Side-chain changes in a minibinder against a Roadblock/LAMTOR2 domain protein

Target, a Roadblock/LAMTOR2 domain-containing protein from Verrucomicrobiota: MRTPLQVALDTDEKLDAKGVVALVNKIPGVKACSILFGDGLSLAGGLPAELDTDGICAMAPSLIQRVENHLVDTKLGLLRGMTLSCMKGAITFYMHENLCLAALHGDLDLPGETRDKLSRVVHELSRKYSHPV

Starting binder, a three-helix design of 68 residues: MTREERIDAEAERLARERIVQLRRHLRRVGAPPELDPDDPAVLDQLRRNGRHWLRNGVDVEAILRALA

Modelled complex:
């Protein structure tokens, strides 16, 4: 029987974070992905080296937290994702508890089905890294 | 000591504090060995993250508290 993470990624493989990155990288539209702790430390995968040097992953938690602080009274609920759309590409962050999935993609938004899948992936993967055994 | 030297020194201190916290966290959650807090590359990443935080006035204590 497949786990929820295996269902989300349509696989029978037992998945660690590296396995998740490998499958996410195969999704059409995804150019690269990284799984990060809430301080921007990479658990698996990676974005192109120039983006790491520019610190976008290191700064993402602070940006996300500032946005969440301004959303608290809007009744939209918790921020689950944030897309930075640029002239030559986009990066989307999906957050759950202690984990963040960062996906680099082209200038077009990811399809809703893919966005739901990535949101589920980070949700299910975070269960391994956010709760005591 | 120059501003950059102060930033580097504080980033080193924060990185080493985060390593202790990370080791405790990974032990607490029973995480797989995908990340080794003793790998020098991990400490180097934390130094880089700390420098970005300090240069940009990020509330470092809020980040570390959220991860505790």
């Amino acid at each position: 029987m497949r786990t929820p993470l295996q269902v989300a990624l349509d696989t029978d493989e037992k998945l660690d974070a590296k396995g998740v990155v490998a499958l996410v990288n195969k999704i059409p539209g995804v150019k690269a992905c990284s799984i990060l702790f809430g301080d921007g430390l990479s658990l698996a995968g990676g974005l192109p080296a120039e983006l790491d040097t520019d610190g976008i992953c290191a700064m993402a938690p602070s940006l996300i937290q500032r946005v969440e602080n301004h959303l608290v009274d809007t009744k939209l609920g918790l921020l689950r994702g944030m897309t930075l759309s640029c002239m030559k590409g986009a990066i989307t962050f999906y957050m759950h508890e202690n984990l963040c999935l960062a996906a680099l993609h082209g200038d077009l938004d990811l399809p809703g089905e893919t966005r739901d899948k990535l949101s589920r992936v980070v949700h299910e993967l975070s269960r391994k890294y956010s709760h005591p055994v | 000591m120059t501003r950059e030297e102060r930033i580097d020194a504080e980033a080193e201190r924060l990185a080493r504090e985060r390593i202790v916290q990370l080791r405790r966290h990974l032990r607490r959650v029973g995480a797989p060995p995908e990340l080794d807090p003793d790998d020098p590359a991990v400490l180097d990443q934390l130094r880089r993250n700390g420098r970005h935080w300090l240069r940009n006035g990020v509330d470092v204590e809020a980040i570390l508290r959220a991860l505790a």

The site on the target centered on Phe37 and the loop that follows it, Gly38 to Leu43. To one side lay a helix bearing Asp54, Gly55, Ala58, Met59 and Ser62; to the other lay Asp16, Ala17 and the C-terminal stretch from Lys128 to Val133. The binder's first helix and the loop after it faced Phe37 and the target's C-terminus, its second helix ran from Leu41 to Met59, and its third reached Gly38 and Asp39.

All structures and effects on binding described here were inferred by computation, not observed in experiments. Each mutant was made from, and compared with, the best binder so far, called the template.

1. P32E scored above the starting design. Pro32, in the loop after the binder's first helix, had only grazed target Tyr129, and the glutamate made no lasting contact with the target. Elsewhere, binder Leu22 gained contact with target Leu41, while binder Glu34 stopped packing against target Ala17. Replacing a rigid proline may have let the loop settle differently, but the contacts offered no clear explanation. This mutant became the template.

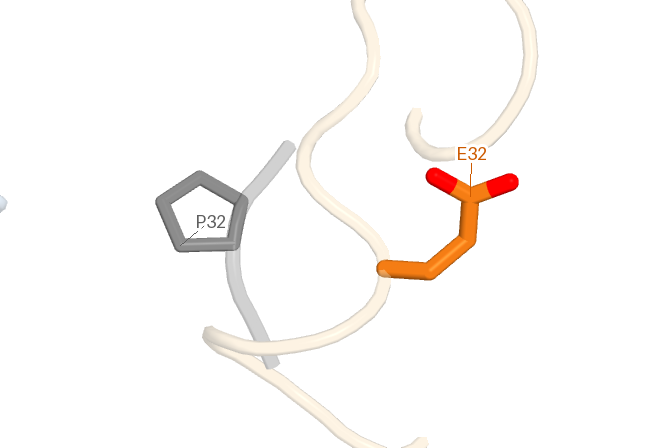
P32E, with the old binder laid onto the new pose and no target residue near enough to draw; in the close-ups, old side chains are gray, new ones orange and target residues blue. These views use one predicted model apiece and draw its polar contacts as dashes; the description keeps to bonds found in a majority of the models.

2. With E34H/Q45R/N49K, computed binding went down sharply, and the complex could not be modelled reliably. In the template, loop residue Glu34 formed a salt bridge with target Lys128 and hydrogen bonds to Tyr129 and the backbone of Ala17, despite lying near the like-charged Asp16. From the binder's second helix, Gln45 hydrogen-bonded to the target backbone at Ser42, and Asn49 did so at Asp39 and Gly40. Removing an acid and replacing two neutral amides with long cations probably disrupted this polar network, though no single change could be blamed.

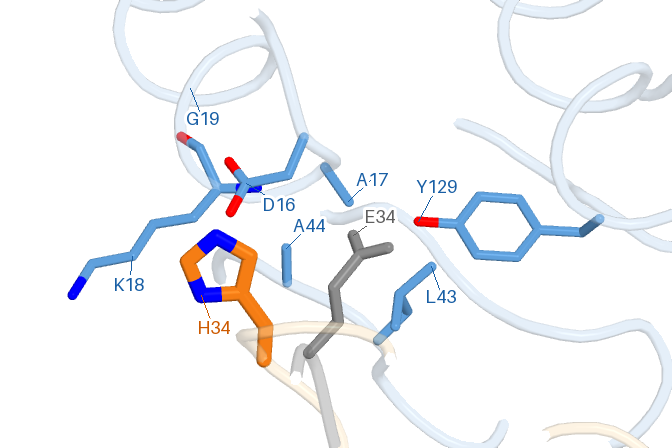
E34H, with the mutant laid onto the earlier design's pose, near target Asp16, Ala17, Leu43 and Tyr129.

3. R28M/E34Y/H52S scored far below the template. Arg28, in the binder's first helix, had lain against target Pro132 and made a backbone hydrogen bond with Val133; methionine hardly reached either. Tyr34 hydrogen-bonded to target Asp16 and packed against Leu43, but gave up the glutamate's links to Lys128, Tyr129 and Ala17. In the second helix, serine was apparently too short to cover target Gly55 and Ala58 as His52 had. New contacts from binder His25 and Leu26 to target Phe37 did not compensate.

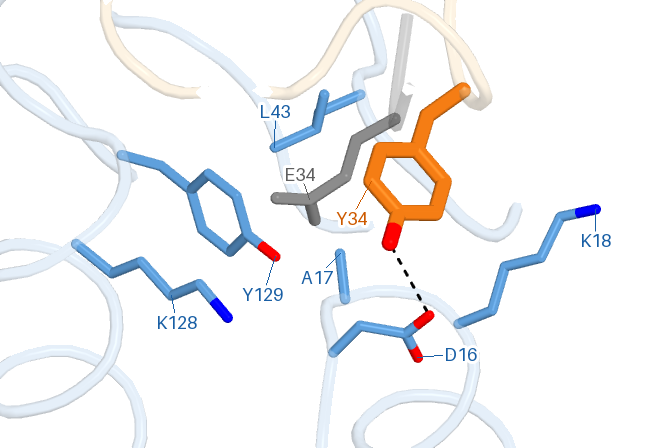
E34Y beside target Asp16, Ala17, Leu43, Lys128 and Tyr129.

4. V29T/P37L/W53Y was computed to be unfavorable. Thr29, in the first helix, rested on target Tyr129 as valine had, and binder loop position 37 had no steady partner before or after. In the second helix, Tyr53 kept the tryptophan's packing on target Asp39 and its hydrogen bond to the Ala58 backbone, adding a bond to the Asp39 backbone and packing on Ala58 and Met59. Binder His52 lost contact with Ala58. The richer contacts of the tyrosine did not account for the decline, which may have come from the more polar threonine or the loss of a loop-shaping proline.

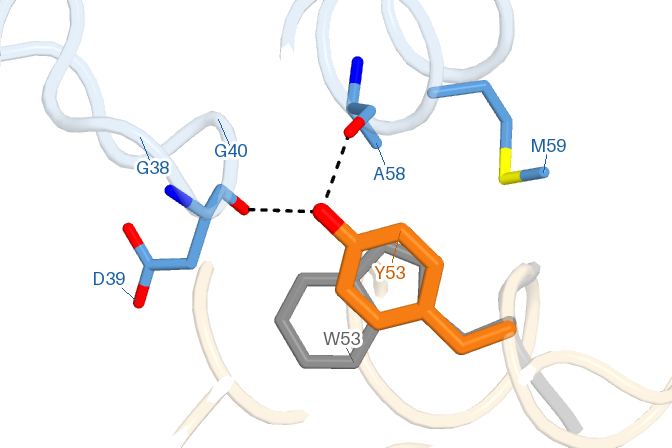
W53Y with target Gly38, Asp39, Gly40, Ala58 and Met59.

5. Computed binding fell steeply for R48M/H52F/L67P. In the second helix, Met48 packed against target Asp54 where arginine had formed a salt bridge, and Phe52 covered the same patch as histidine plus Met59. Pro67, at the end of the third helix, lost the leucine's hold on target Gly38 and Asp39, and binder Asn49 lost its hydrogen bond to the Asp39 backbone. Proline fits poorly in a helix and was a plausible cause, but its effect was not isolated.

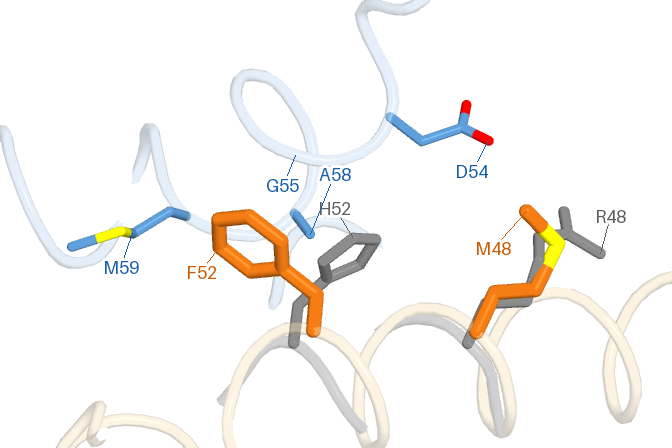
H52F and R48M opposite target Asp54, Gly55, Ala58 and Met59.

6. R18Q/R48A/N56L was computed to be strongly unfavorable, and no dependable binding pose emerged. The changes removed two salt bridges at once, from Arg18 in the first helix to target Asp39 and from Arg48 to target Asp54. They also replaced Asn56, which had rested on target Met59 from the end of the second helix. Lost charge pairing was a likely cause, although this mutant could not show which pair mattered.

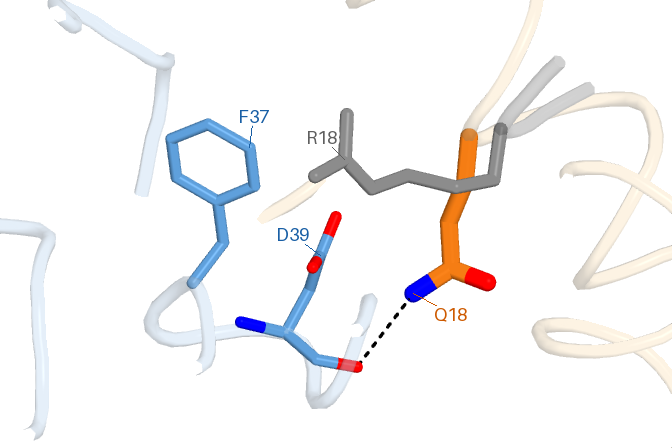
R18Q near target Phe37 and Asp39.

7. R18N/W53N/V58W also scored far below the template, again without a reliable model of the complex. Asparagine could supply neither the charge and reach of Arg18 nor the broad surface of Trp53, both of which had engaged target Asp39. Tryptophan may also have crowded the loop position where Val58 had touched target Met59.

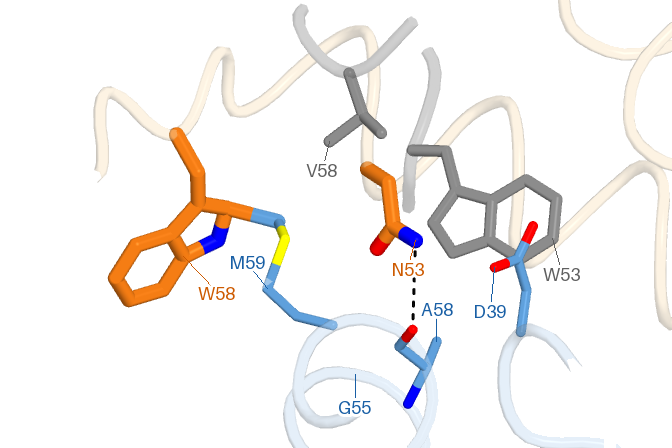
W53N and V58W with target Asp39, Gly55, Ala58 and Met59.

8. R18Q alone sent computed binding far down. Glutamine still hydrogen-bonded to target Asp39, but the salt bridge and the arginine's packing were gone. The effect spread: binder Asn49 lost its bond to the Asp39 backbone, and binder Leu67 left target Gly38 and Asp39 for Phe37. A neutral hydrogen bond was evidently a poor substitute for the charge pair, and losing Arg18 could by itself have explained much of the decline in mutants 6 and 7.

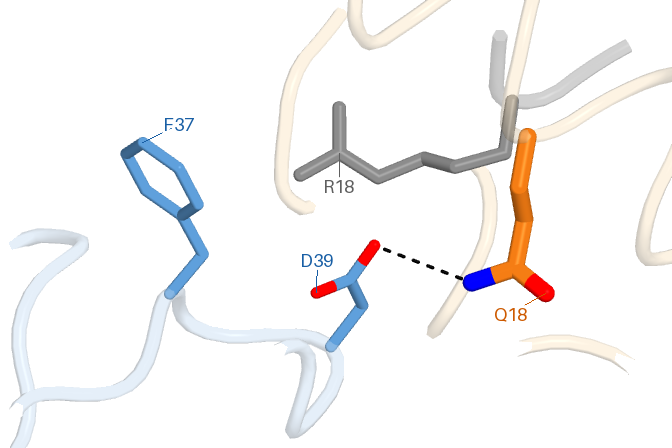
The single change R18Q beside target Phe37 and Asp39.

9. G50I scored below the template. Neither residue at this position in the second helix made steady contact with the target, so the effect was presumably indirect. Binder Arg18 stopped packing on target Asp39, Leu22 on Leu41, and Glu34 on Tyr129, while binder Val29, Leu35 and Leu46 picked up new contacts. A branched side chain in place of glycine may have shifted how the binder's helices fitted together.

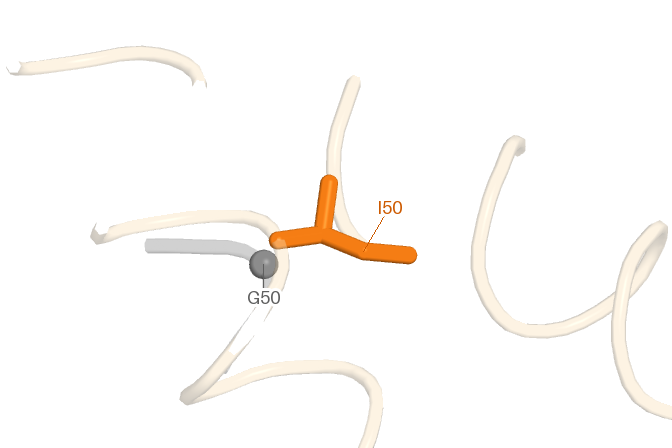
G50I, with no target residue close enough to be drawn.

10. For L35Q, the computed effect was strongly unfavorable. Leu35, in the loop after the first helix, had packed against target Leu43; glutamine exchanged this nonpolar contact for a hydrogen bond to the backbone of target Ser42. Binder Gln45 lost its own bond to Ser42, and Glu34 lost its salt bridge with target Lys128. The leucine probably both covered a hydrophobic spot and kept its polar neighbors in position.

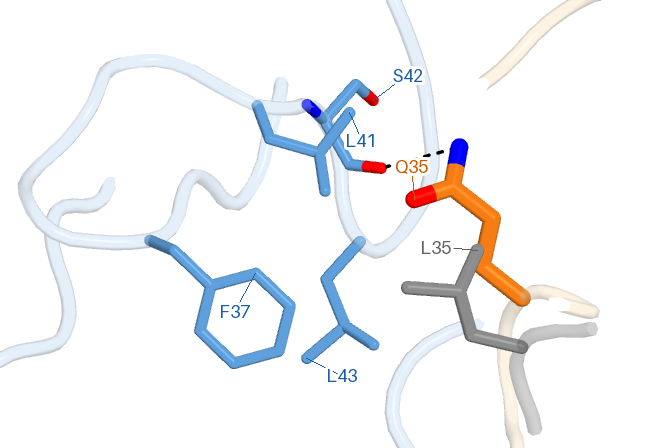
L35Q among target Phe37, Leu41, Ser42 and Leu43.

11. Computed binding went up with R48Y/I63V/L67A. Tyr48 gave up the salt bridge to target Asp54, but packed against Asp54 and Gly55 and hydrogen-bonded to the Gly55 backbone; glycine leaves room for a ring to lie close to a helix. In the third helix, the smaller Val63 and Ala67 both still touched target Asp39, though the contact with Gly38 was lost. Binder His25 gained target Phe37, and His52 shifted from Ala58 to Met59. The gain could not be assigned to one change, and all three passed into the new template.

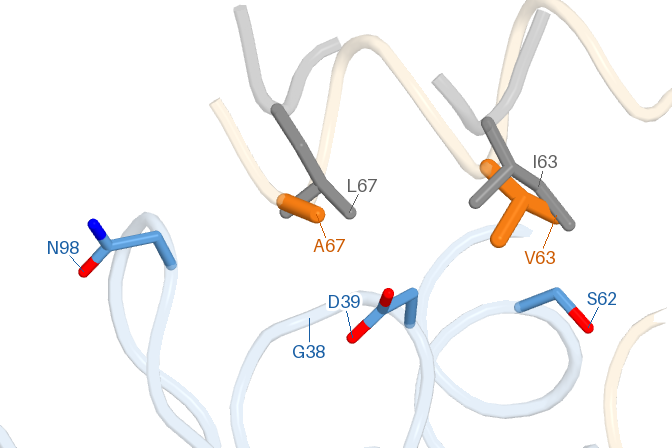
L67A and I63V near target Gly38, Asp39, Ser62 and Asn98.

12. E34Q/N49Q/A66H scored well below this template. Gln34 hydrogen-bonded to target Asp16 and Tyr129 but lost the Lys128 salt bridge and the bond to the Ala17 backbone. Gln49 kept a bond to the target's Asp39 backbone and added one to Ala58. In the third helix, His66 reached target Gln65 and Glu68, where alanine had only skimmed the surface. Meanwhile, binder Trp53 and Val63 both came away from Asp39. As in mutant 3, relieving the like-charge contact with Asp16 did not rescue a design that had lost the Lys128 pairing.

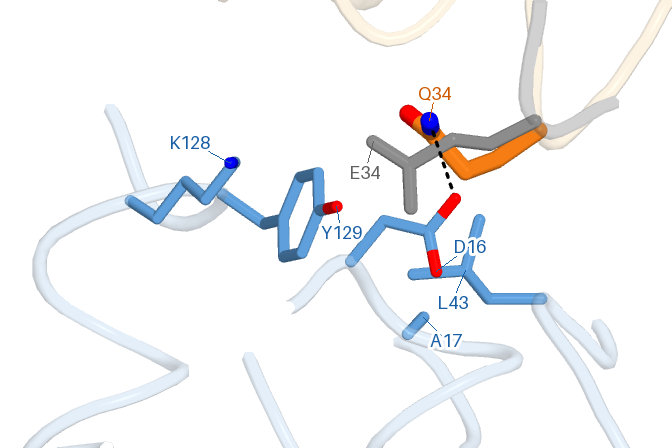
E34Q with target Asp16, Ala17, Leu43, Lys128 and Tyr129.

13. Y48R left computed binding essentially unchanged. Arginine restored the salt bridge with target Asp54 in place of the tyrosine's packing and its bond to the Gly55 backbone, and binder His52 moved back from target Met59 to Ala58. The two ways of engaging this helix appeared about equivalent, so the tyrosine alone was unlikely to explain the gain in mutant 11. The template kept Tyr48.

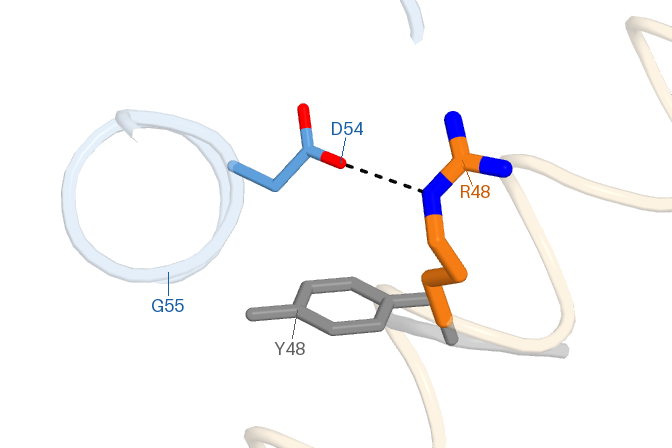
Y48R opposite target Asp54 and Gly55.

14. Y48R/V63I/A66E lowered computed binding. Arg48 again paired with target Asp54, Ile63 touched target Ser62 as well as Asp39, and Glu66 only brushed Ser62, Gln65 and Asn98. Since Y48R had been neutral by itself, suspicion fell on the third helix. An unpaired acid near an already acidic site may have been costly, but the contacts did not settle the matter.

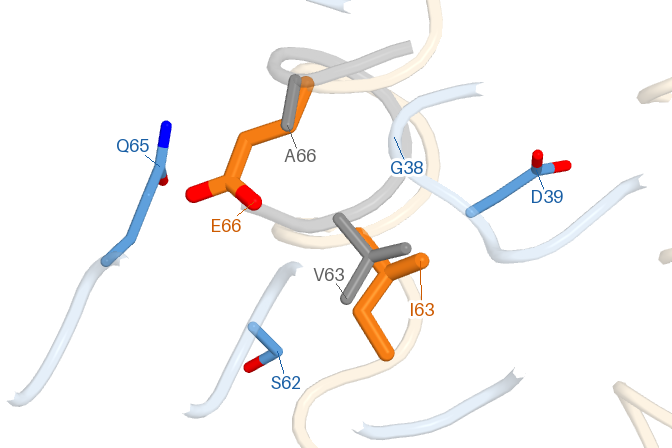
V63I and A66E near target Gly38, Asp39, Ser62 and Gln65.

15. W53M/V63I/A67L was computed to be favorable. Met53 lacked the tryptophan's hydrogen bond to the target's Ala58 backbone, but packed on both Asp39 and Met59, a fit that its flexible nonpolar chain may have eased. The other two changes restored the original third helix, with Ile63 on target Asp39 and Leu67 on Gly38, Asp39 and now Asn98. Binder Asn49 regained its bond to the target's Gly40 backbone, and Asn56 and Val58 picked up target Met59 and Ser62, respectively, although His25 left Phe37. The three changes, untested separately, were carried forward together.

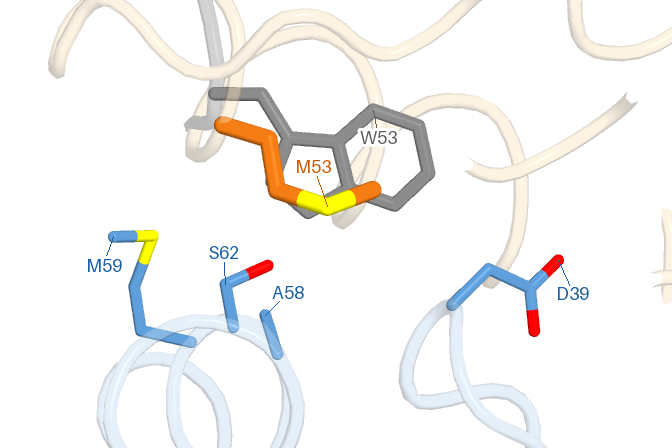
W53M with target Asp39, Ala58, Met59 and Ser62.

16. With P37A/Y48R/M53D, computed binding dropped far below the template. Binder position 37 again had no steady partner, and Arg48 made its usual salt bridge with target Asp54. Asp53 lost the methionine's packing on target Asp39 and scarcely reached Ala58 and Met59, while binder Val58 lost target Ser62. A short acid near Asp39 was the likeliest cause, though removal of the loop proline may have contributed.

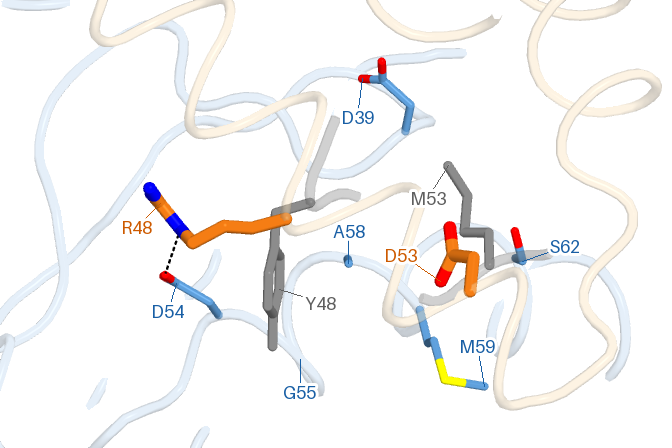
Y48R and M53D with target Asp39, Asp54, Gly55, Ala58, Met59 and Ser62.

The best design was mutant 15, which differed from the start by P32E/R48Y/W53M. It scored far above the starting design, and its interface was predicted with confidence.

Final binder: MTREERIDAEAERLARERIVQLRRHLRRVGAEPELDPDDPAVLDQLRYNGRHMLRNGVDVEAILRALA

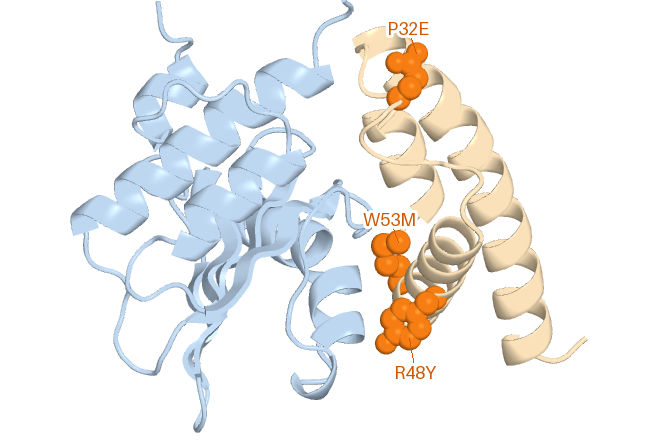
The final complex, with the target pale blue, the binder pale orange and the side chains that differ from the start as orange spheres.

The predictions favored a binder that enclosed target Asp39, with arginine at position 18 supplying the countercharge, Asn49 bonding to the loop backbone, and nonpolar side chains at 53, 63 and 67 packing around it. They also favored leucine at 35 against target Leu43, and glutamate at 34 to engage target Lys128 and Tyr129. Single changes supported Arg18 and Leu35, whereas the case for Glu34, Asn49 and Met53 rested on combined ones. Position 48 accepted either arginine or tyrosine against target Asp54. Away from direct contact, glutamate was preferred to proline at 32, and glycine to isoleucine at 50.

The predictions argued against a neutral amide at 18 or a polar one at 35 and, less directly, against short polar residues at 53, an acid at 66 and proline at 67. New hydrogen bonds were repeatedly not enough to raise computed binding when an established charge pair at Asp39 or Lys128, or the packing around it, was lost.